Mutations in an antibody Fv designed against a PqqD family peptide chaperone

The surface covered by the binder is largely helical, with exposed phenylalanines and leucines bordered by acidic side chains and a short stretch of strand. It belongs to the HPr-rel-A system PqqD family peptide chaperone from Chromatiales, and the binder is an antibody Fv.

Target sequence: MNSGTHRWSVLPDTVLHWYCADDETLVYYEQAGTTHLLTATSAEALRFLEYNEANIGELVAVVSQTLTLDVDGDDEFFFLMEALVEQLQKLGLIEACAH

Starting Fv: VH: QVQLVQSGAEVKKPGSSVKVSCKASGGSISDLLISWVRQAPGQGLEWMGWIYASYGRINYAQKFQGRVIITADESSNTAYMELNSLKSEDTAVYYCAKVEYDIDGLSEPHLYLAFDIWGQGTMVTVSS VL: DIVLTQTPLSLPVSLGDQASISCRSSQSVSRYSGNGYPHWYLQKPGQSPKLLIYKNSNRASGVPDRFSGSGSGTDFTLKISRVEAEDLGVYFCSQVQGNFRFTFGAGTKLELK

All structures and outcomes here are predictions, with no measured affinities behind them. Binder residues carry H: for the heavy chain or L: for the light chain, and target residues have no prefix. Numbering is sequential along each chain. Each step is compared with the parent sequence, the best design up to that point.

Step 1 makes H:I103T in CDR-H3, where the isoleucine rests against A83, L84 and Q87. The calculation has no clear preference, and the parent sequence stays. Threonine loses L84 but keeps the other neighbors, and its backbone hydrogen-bonds to Q87, which may offset the lost nonpolar contact.

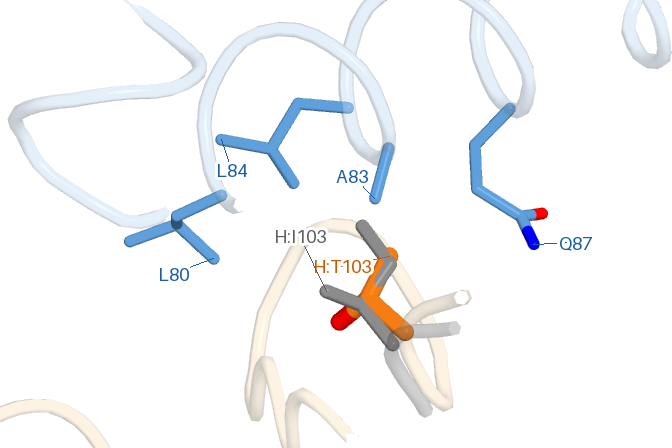
H:I103T beside L80, A83, L84 and Q87, with the old side chain gray, the new one orange and target residues blue. These views use one predicted model apiece and draw its polar contacts as dashes; the text goes by what most predictions agree on, which may be fewer bonds.

Step 2 tests H:R57Y in CDR-H2. The arginine forms a salt bridge with D75 and lies against F78. This mutation is disfavored by the calculation and is dropped. No reliable pose emerges, but losing the positive charge beside D75 is a plausible cause.

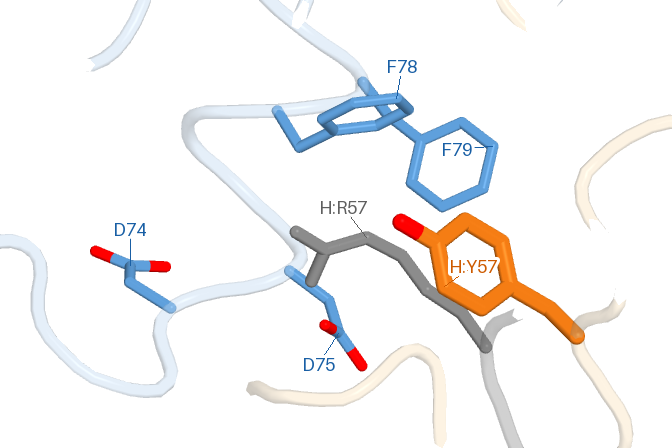
H:R57Y with D74, D75, F78 and F79.

Step 3 pairs H:S54G with L:Q97D. The serine touches S3, while the glutamine has no consistent target contact. The pair comes out level with the parent sequence and is not kept. Glycine makes a backbone hydrogen bond with G4 and the aspartate finds no steady partner, suggesting that neither original side chain contributes much.

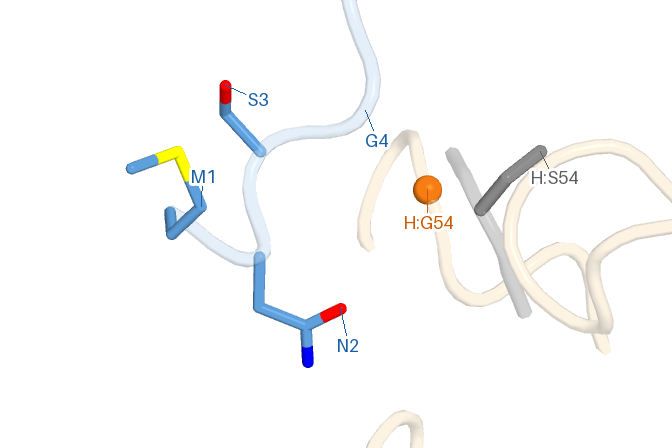
H:S54G near target residues M1 to G4.

Step 4 combines H:Y55K and H:I103V. The tyrosine contacts F78 and hydrogen-bonds to E82, and the isoleucine meets A83, L84 and Q87. The calculation disfavors the pair. The complex is too uncertain to interpret; removing the ring beside F78 may matter, but the effects cannot be separated.

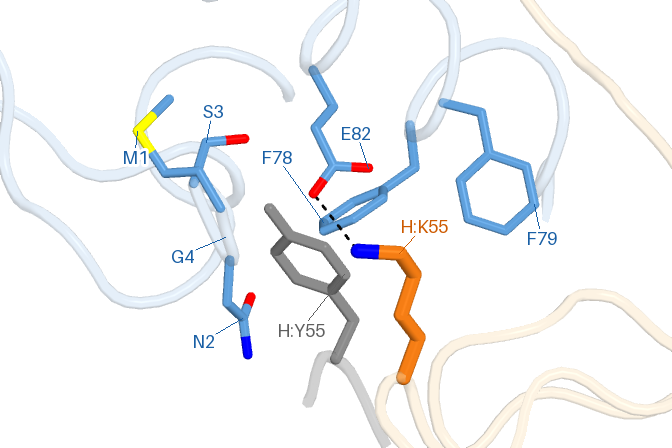
H:Y55K with F78, F79, E82 and the target's N-terminus.

Step 5 introduces H:R57H, at the salt bridge to D75, and H:S107F, where serine lies against L37 and pairs with its backbone. The variant is strongly disfavored and yields no dependable pose. A mostly neutral histidine would weaken the charge pairing, and phenylalanine could crowd the strand, so either may be responsible.

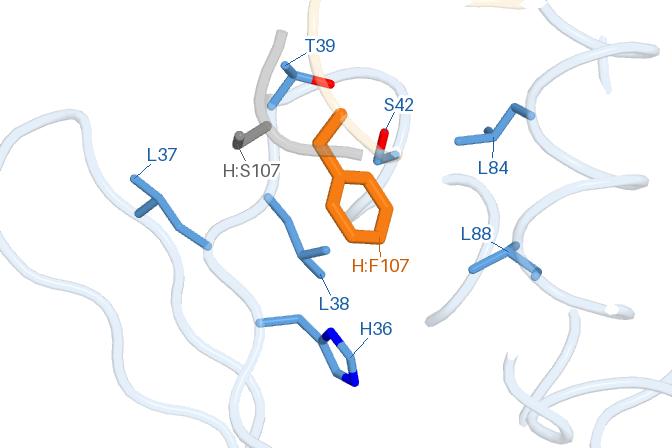
H:S107F beside target residues H36 to T39, S42, L84 and L88.

Step 6 makes H:D31Y and H:S54L, at residues touching M1 and S3 respectively. The result is essentially unchanged, and the parent sequence is retained. The new side chains reach N2 and T5, apparently trading one loose contact with the target's N-terminal loop for another.

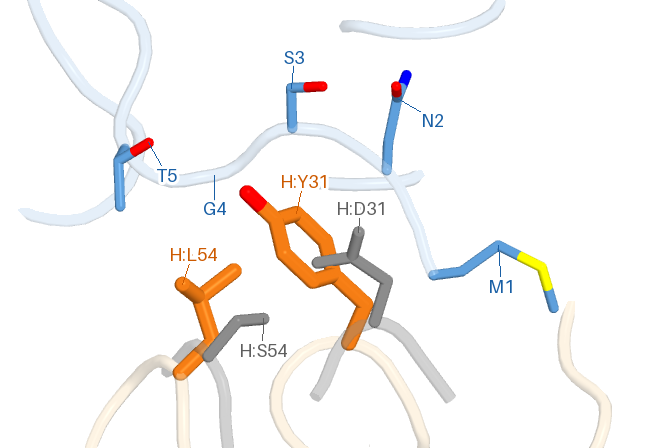
H:S54L and H:D31Y along target residues M1 to T5.

Step 7 joins H:A53T to H:L106F. The alanine has no steady contact, whereas the leucine sits among L38, S42, L88 and L91, its backbone hydrogen-bonded to T39 and S42. This combination is disfavored by the calculation. Without a trustworthy pose, it is only a conjecture that phenylalanine fits the leucine's site poorly.

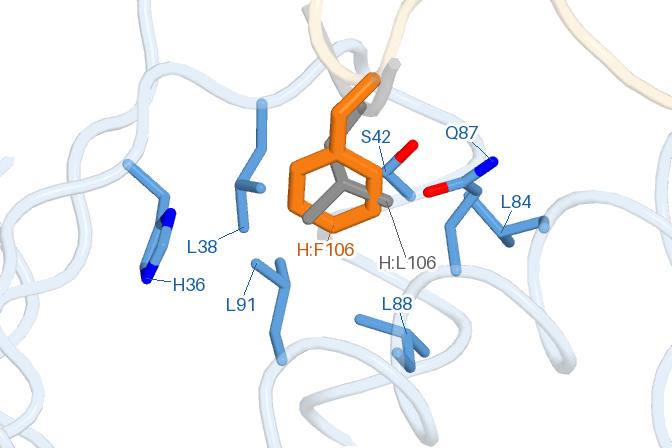
H:L106F among L38, S42, L84, Q87, L88 and L91.

Step 8 brings in H:Y52K and L:S33I. The tyrosine leans on F79, and the serine makes no lasting contact. The calculation favors the pair, which enters the parent sequence. Lysine keeps the F79 contact and adds a salt bridge to E82, while isoleucine reaches E76. Elsewhere H:Y55 gains F79 and H:L106 loses L91. A hydrocarbon stem with a charged tip seems suited to a ring beside an acid, although either mutation could supply the gain.

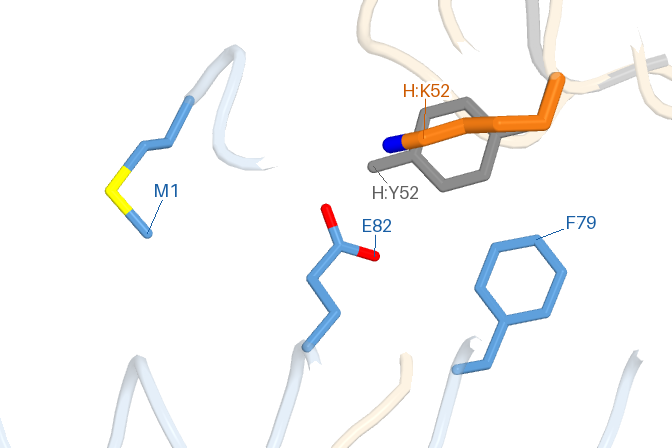
H:Y52K with M1, F79 and E82.

Step 9 tries H:K52E and L:F100Y, altering the lysine paired with E82 and a CDR-L3 phenylalanine that lies on E76 and F79. Together they are disfavored. The tyrosine adds hydrogen bonds to D74 and the backbone of D75 and E76, but the glutamate puts negative charge beside E82, which also loses its hydrogen bond from H:Y55. Repulsion probably outweighs the added bonds.

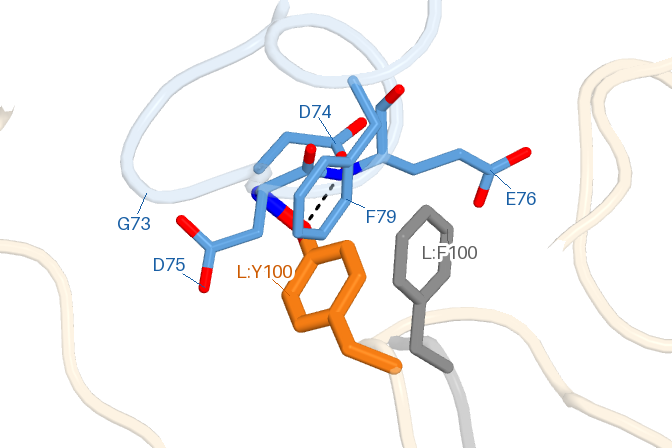
L:F100Y with target residues G73 to E76 and F79.

Step 10 changes that same phenylalanine, against E76 and F79, through L:F100L alone. The mutation is favored by the calculation and carried forward. Leucine holds both contacts and also touches D75. The smaller, branched side chain may fit more comfortably, and an aromatic ring is evidently unnecessary here.

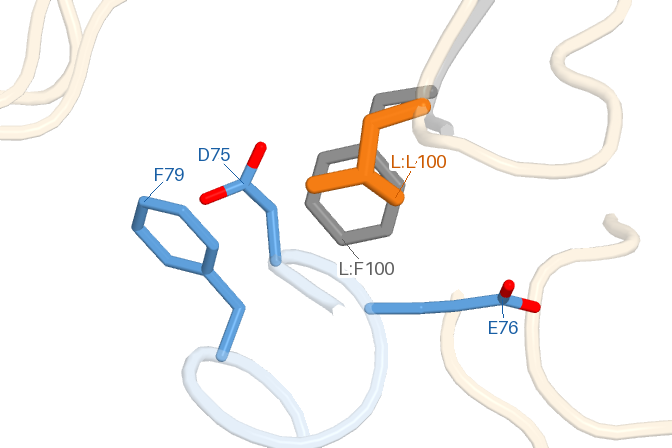
L:F100L against D75, E76 and F79.

Step 11 couples the reversion H:K52Y with H:D102G. The lysine contacts F79 and pairs with E82, and the aspartate hydrogen-bonds to Q87. Neither favored nor disfavored, the variant is set aside. Tyrosine covers F78, F79 and E82 and hydrogen-bonds to E82 as H:Y55 lets go of it, while glycine only grazes A83. The salt bridge thus appears replaceable, which cautions against crediting lysine alone in step 8.

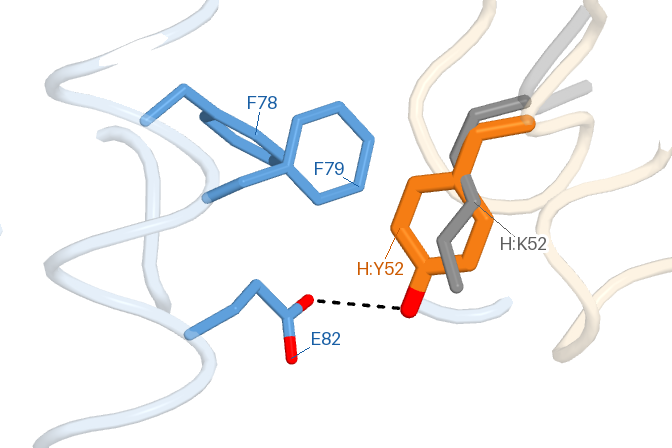
H:K52Y with F78, F79 and E82.

Step 12 makes H:L106T and L:N99M. In this parent sequence the leucine is surrounded by L38, S42, L84, Q87 and L88, and the asparagine brushes G73, D75 and E76. The calculation disfavors the pair by a wide margin. Methionine's backbone bonds to E76, but threonine retains only a faint contact with T39, and neighboring CDR-H3 residues lose their hold on Q87 and L37. The leucine likely anchors the loop, though it is not changed in isolation.

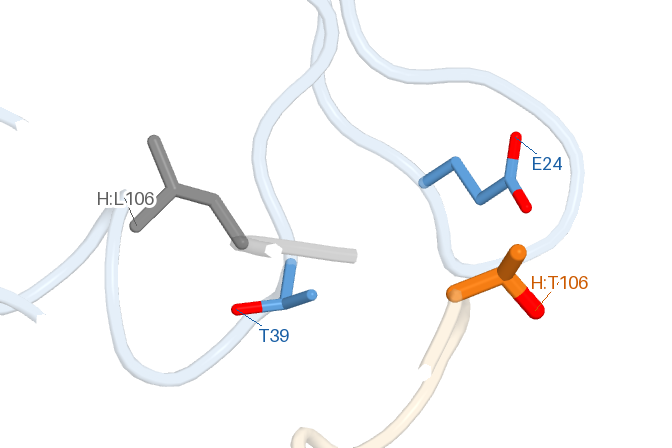
H:L106T with E24 and T39, the old binder superimposed on the new pose.

Step 13 applies L:L100R to the leucine lying against D75, E76 and F79. It is strongly disfavored. Arginine merely skims E76, and contacts gained elsewhere, including a hydrogen bond from H:N59 to D75, do not compensate. Despite the surrounding acids, this position seems to need nonpolar contact with F79.

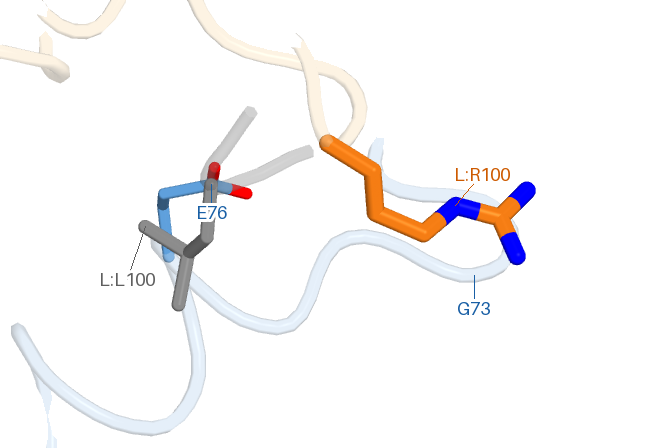
L:L100R with G73 and E76, the old binder superimposed on the new pose.

Step 14 examines H:Y101L, where tyrosine contacts F79 and E82 and hydrogen-bonds to the latter. The calculation is indifferent, so the parent sequence stands. Leucine touches F79, E82 and A83, while nearby hydrogen bonds to Q87 lapse and H:L111 gains L80. The tyrosine hydroxyl appears dispensable as long as the surface stays covered.

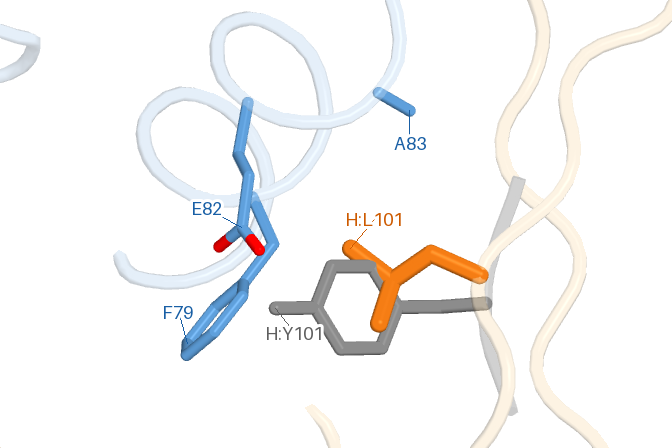
H:Y101L with F79, E82 and A83.

Step 15 combines H:S54N and H:L111W. The serine lightly touches N2 and T5, and the leucine rests on F79. This variant is disfavored by the calculation. Asparagine remains peripheral, tryptophan spreads over E76, F79 and L80, and H:L106 exchanges L84 for L91. These contacts do not clearly explain the loss, although the bulky ring may displace the loop.

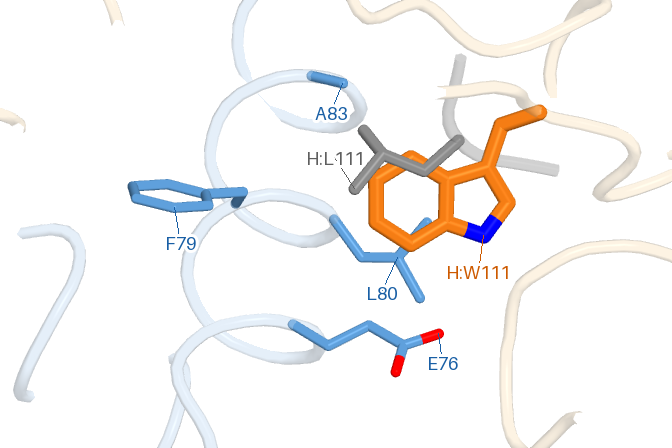
H:L111W with E76, F79, L80 and A83.

Step 16 introduces H:S107G and H:P109G, at residues that contact L37 and T39 respectively. The outcome is a tie, and neither is adopted. H:G107 forms a backbone hydrogen bond with L37, while H:G109 hardly reaches T39 and L80. Backbone pairing may matter more than side chains along this strand.

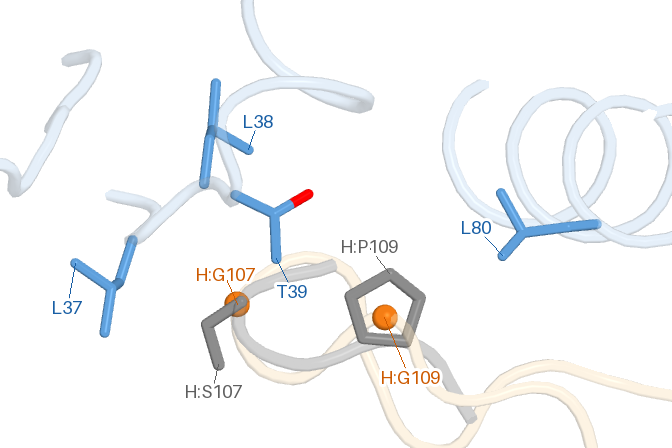
H:S107G and H:P109G beside L37, L38, T39 and L80.

Step 17 shortens a CDR-H3 residue with no stable target contact through H:E100D. The calculation registers little difference, leaving the parent sequence in place. Aspartate likewise has no steady partner, which probably explains the tolerance, and a new backbone hydrogen bond from L:N99 to E76 brings no evident benefit.

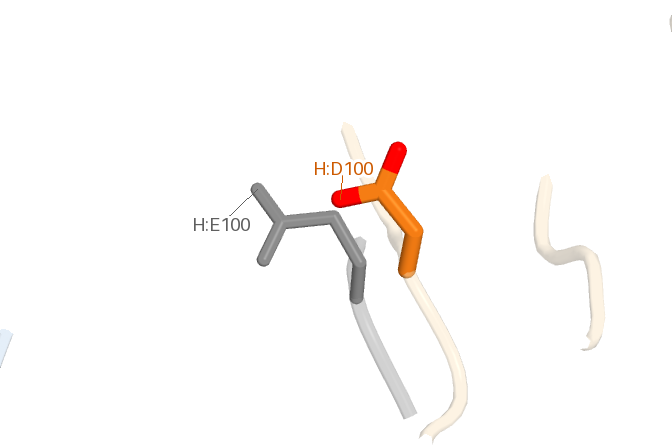
H:E100D, with no target residue near enough to draw.

Step 18 pairs H:R57K with H:Y101L. The arginine bridges to D75 and lies on F78, while the tyrosine meets F79 and hydrogen-bonds to E82. The pair is favored by the calculation, and both mutations are kept. Lysine preserves the arginine's interactions, and leucine still touches F79 and E82. H:Y55 moves from E82 to I56, bonding to its backbone, H:D31 bonds to H6, and H:D102 loses its bond to Q87. Because H:Y101L alone is neutral in the same parent sequence, the gain likely comes from the lysine or from the combination.

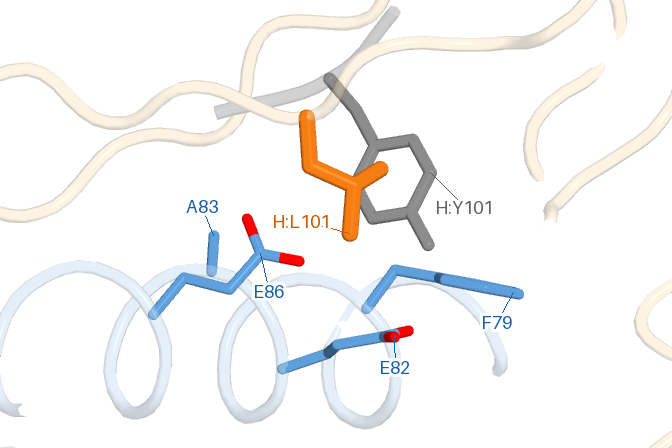
H:Y101L with F79, E82, A83 and E86.

The best design overall is that of step 18, carrying H:Y52K, H:R57K, H:Y101L, L:S33I and L:F100L. The calculation strongly favors it over the starting Fv and predicts its interface with confidence.

Final Fv: VH: QVQLVQSGAEVKKPGSSVKVSCKASGGSISDLLISWVRQAPGQGLEWMGWIKASYGKINYAQKFQGRVIITADESSNTAYMELNSLKSEDTAVYYCAKVELDIDGLSEPHLYLAFDIWGQGTMVTVSS VL: DIVLTQTPLSLPVSLGDQASISCRSSQSVSRYIGNGYPHWYLQKPGQSPKLLIYKNSNRASGVPDRFSGSGSGTDFTLKISRVEAEDLGVYFCSQVQGNLRFTFGAGTKLELK

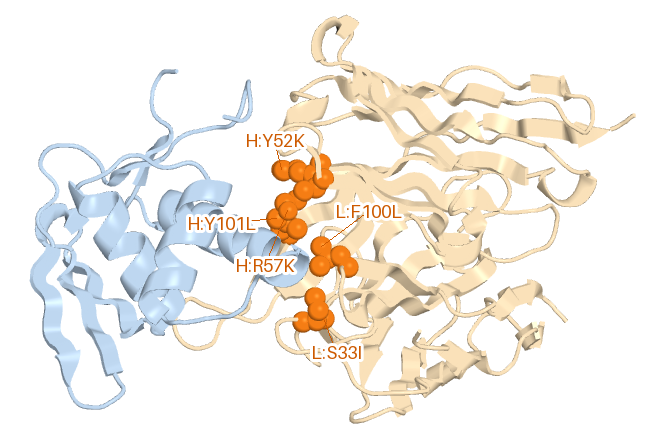
The final complex, with the target pale blue, the binder pale orange and side chains that differ from the start as orange spheres.

The predictions favor a binder that covers the target's exposed hydrophobic residues and offers complementary groups to the adjacent acids. F79 is central, surrounded by H:L33, H:W50, H:K52, H:L101, H:L111 and L:L100. At L:100, leucine is preferred to phenylalanine and greatly preferred to arginine. H:57 does best with a positive charge for D75, H:52 accepts lysine or tyrosine facing E82, and H:101 accepts leucine or tyrosine. H:L106 appears to provide another hydrophobic anchor between L38 and L88, supported by backbone hydrogen bonds, while H:Y55 covers F78 and L:Y32 and L:I33 lie against E76.

The clearest things to avoid, according to the predictions, are losing the charge at H:57 and placing arginine at L:100. Paired mutations argue less firmly against an acid at H:52, lysine at H:55, threonine or phenylalanine at H:106, and large rings at H:107 or H:111. Extra contacts alone do not ensure better predicted binding; the favored side chains match both the shape and the charge of their site.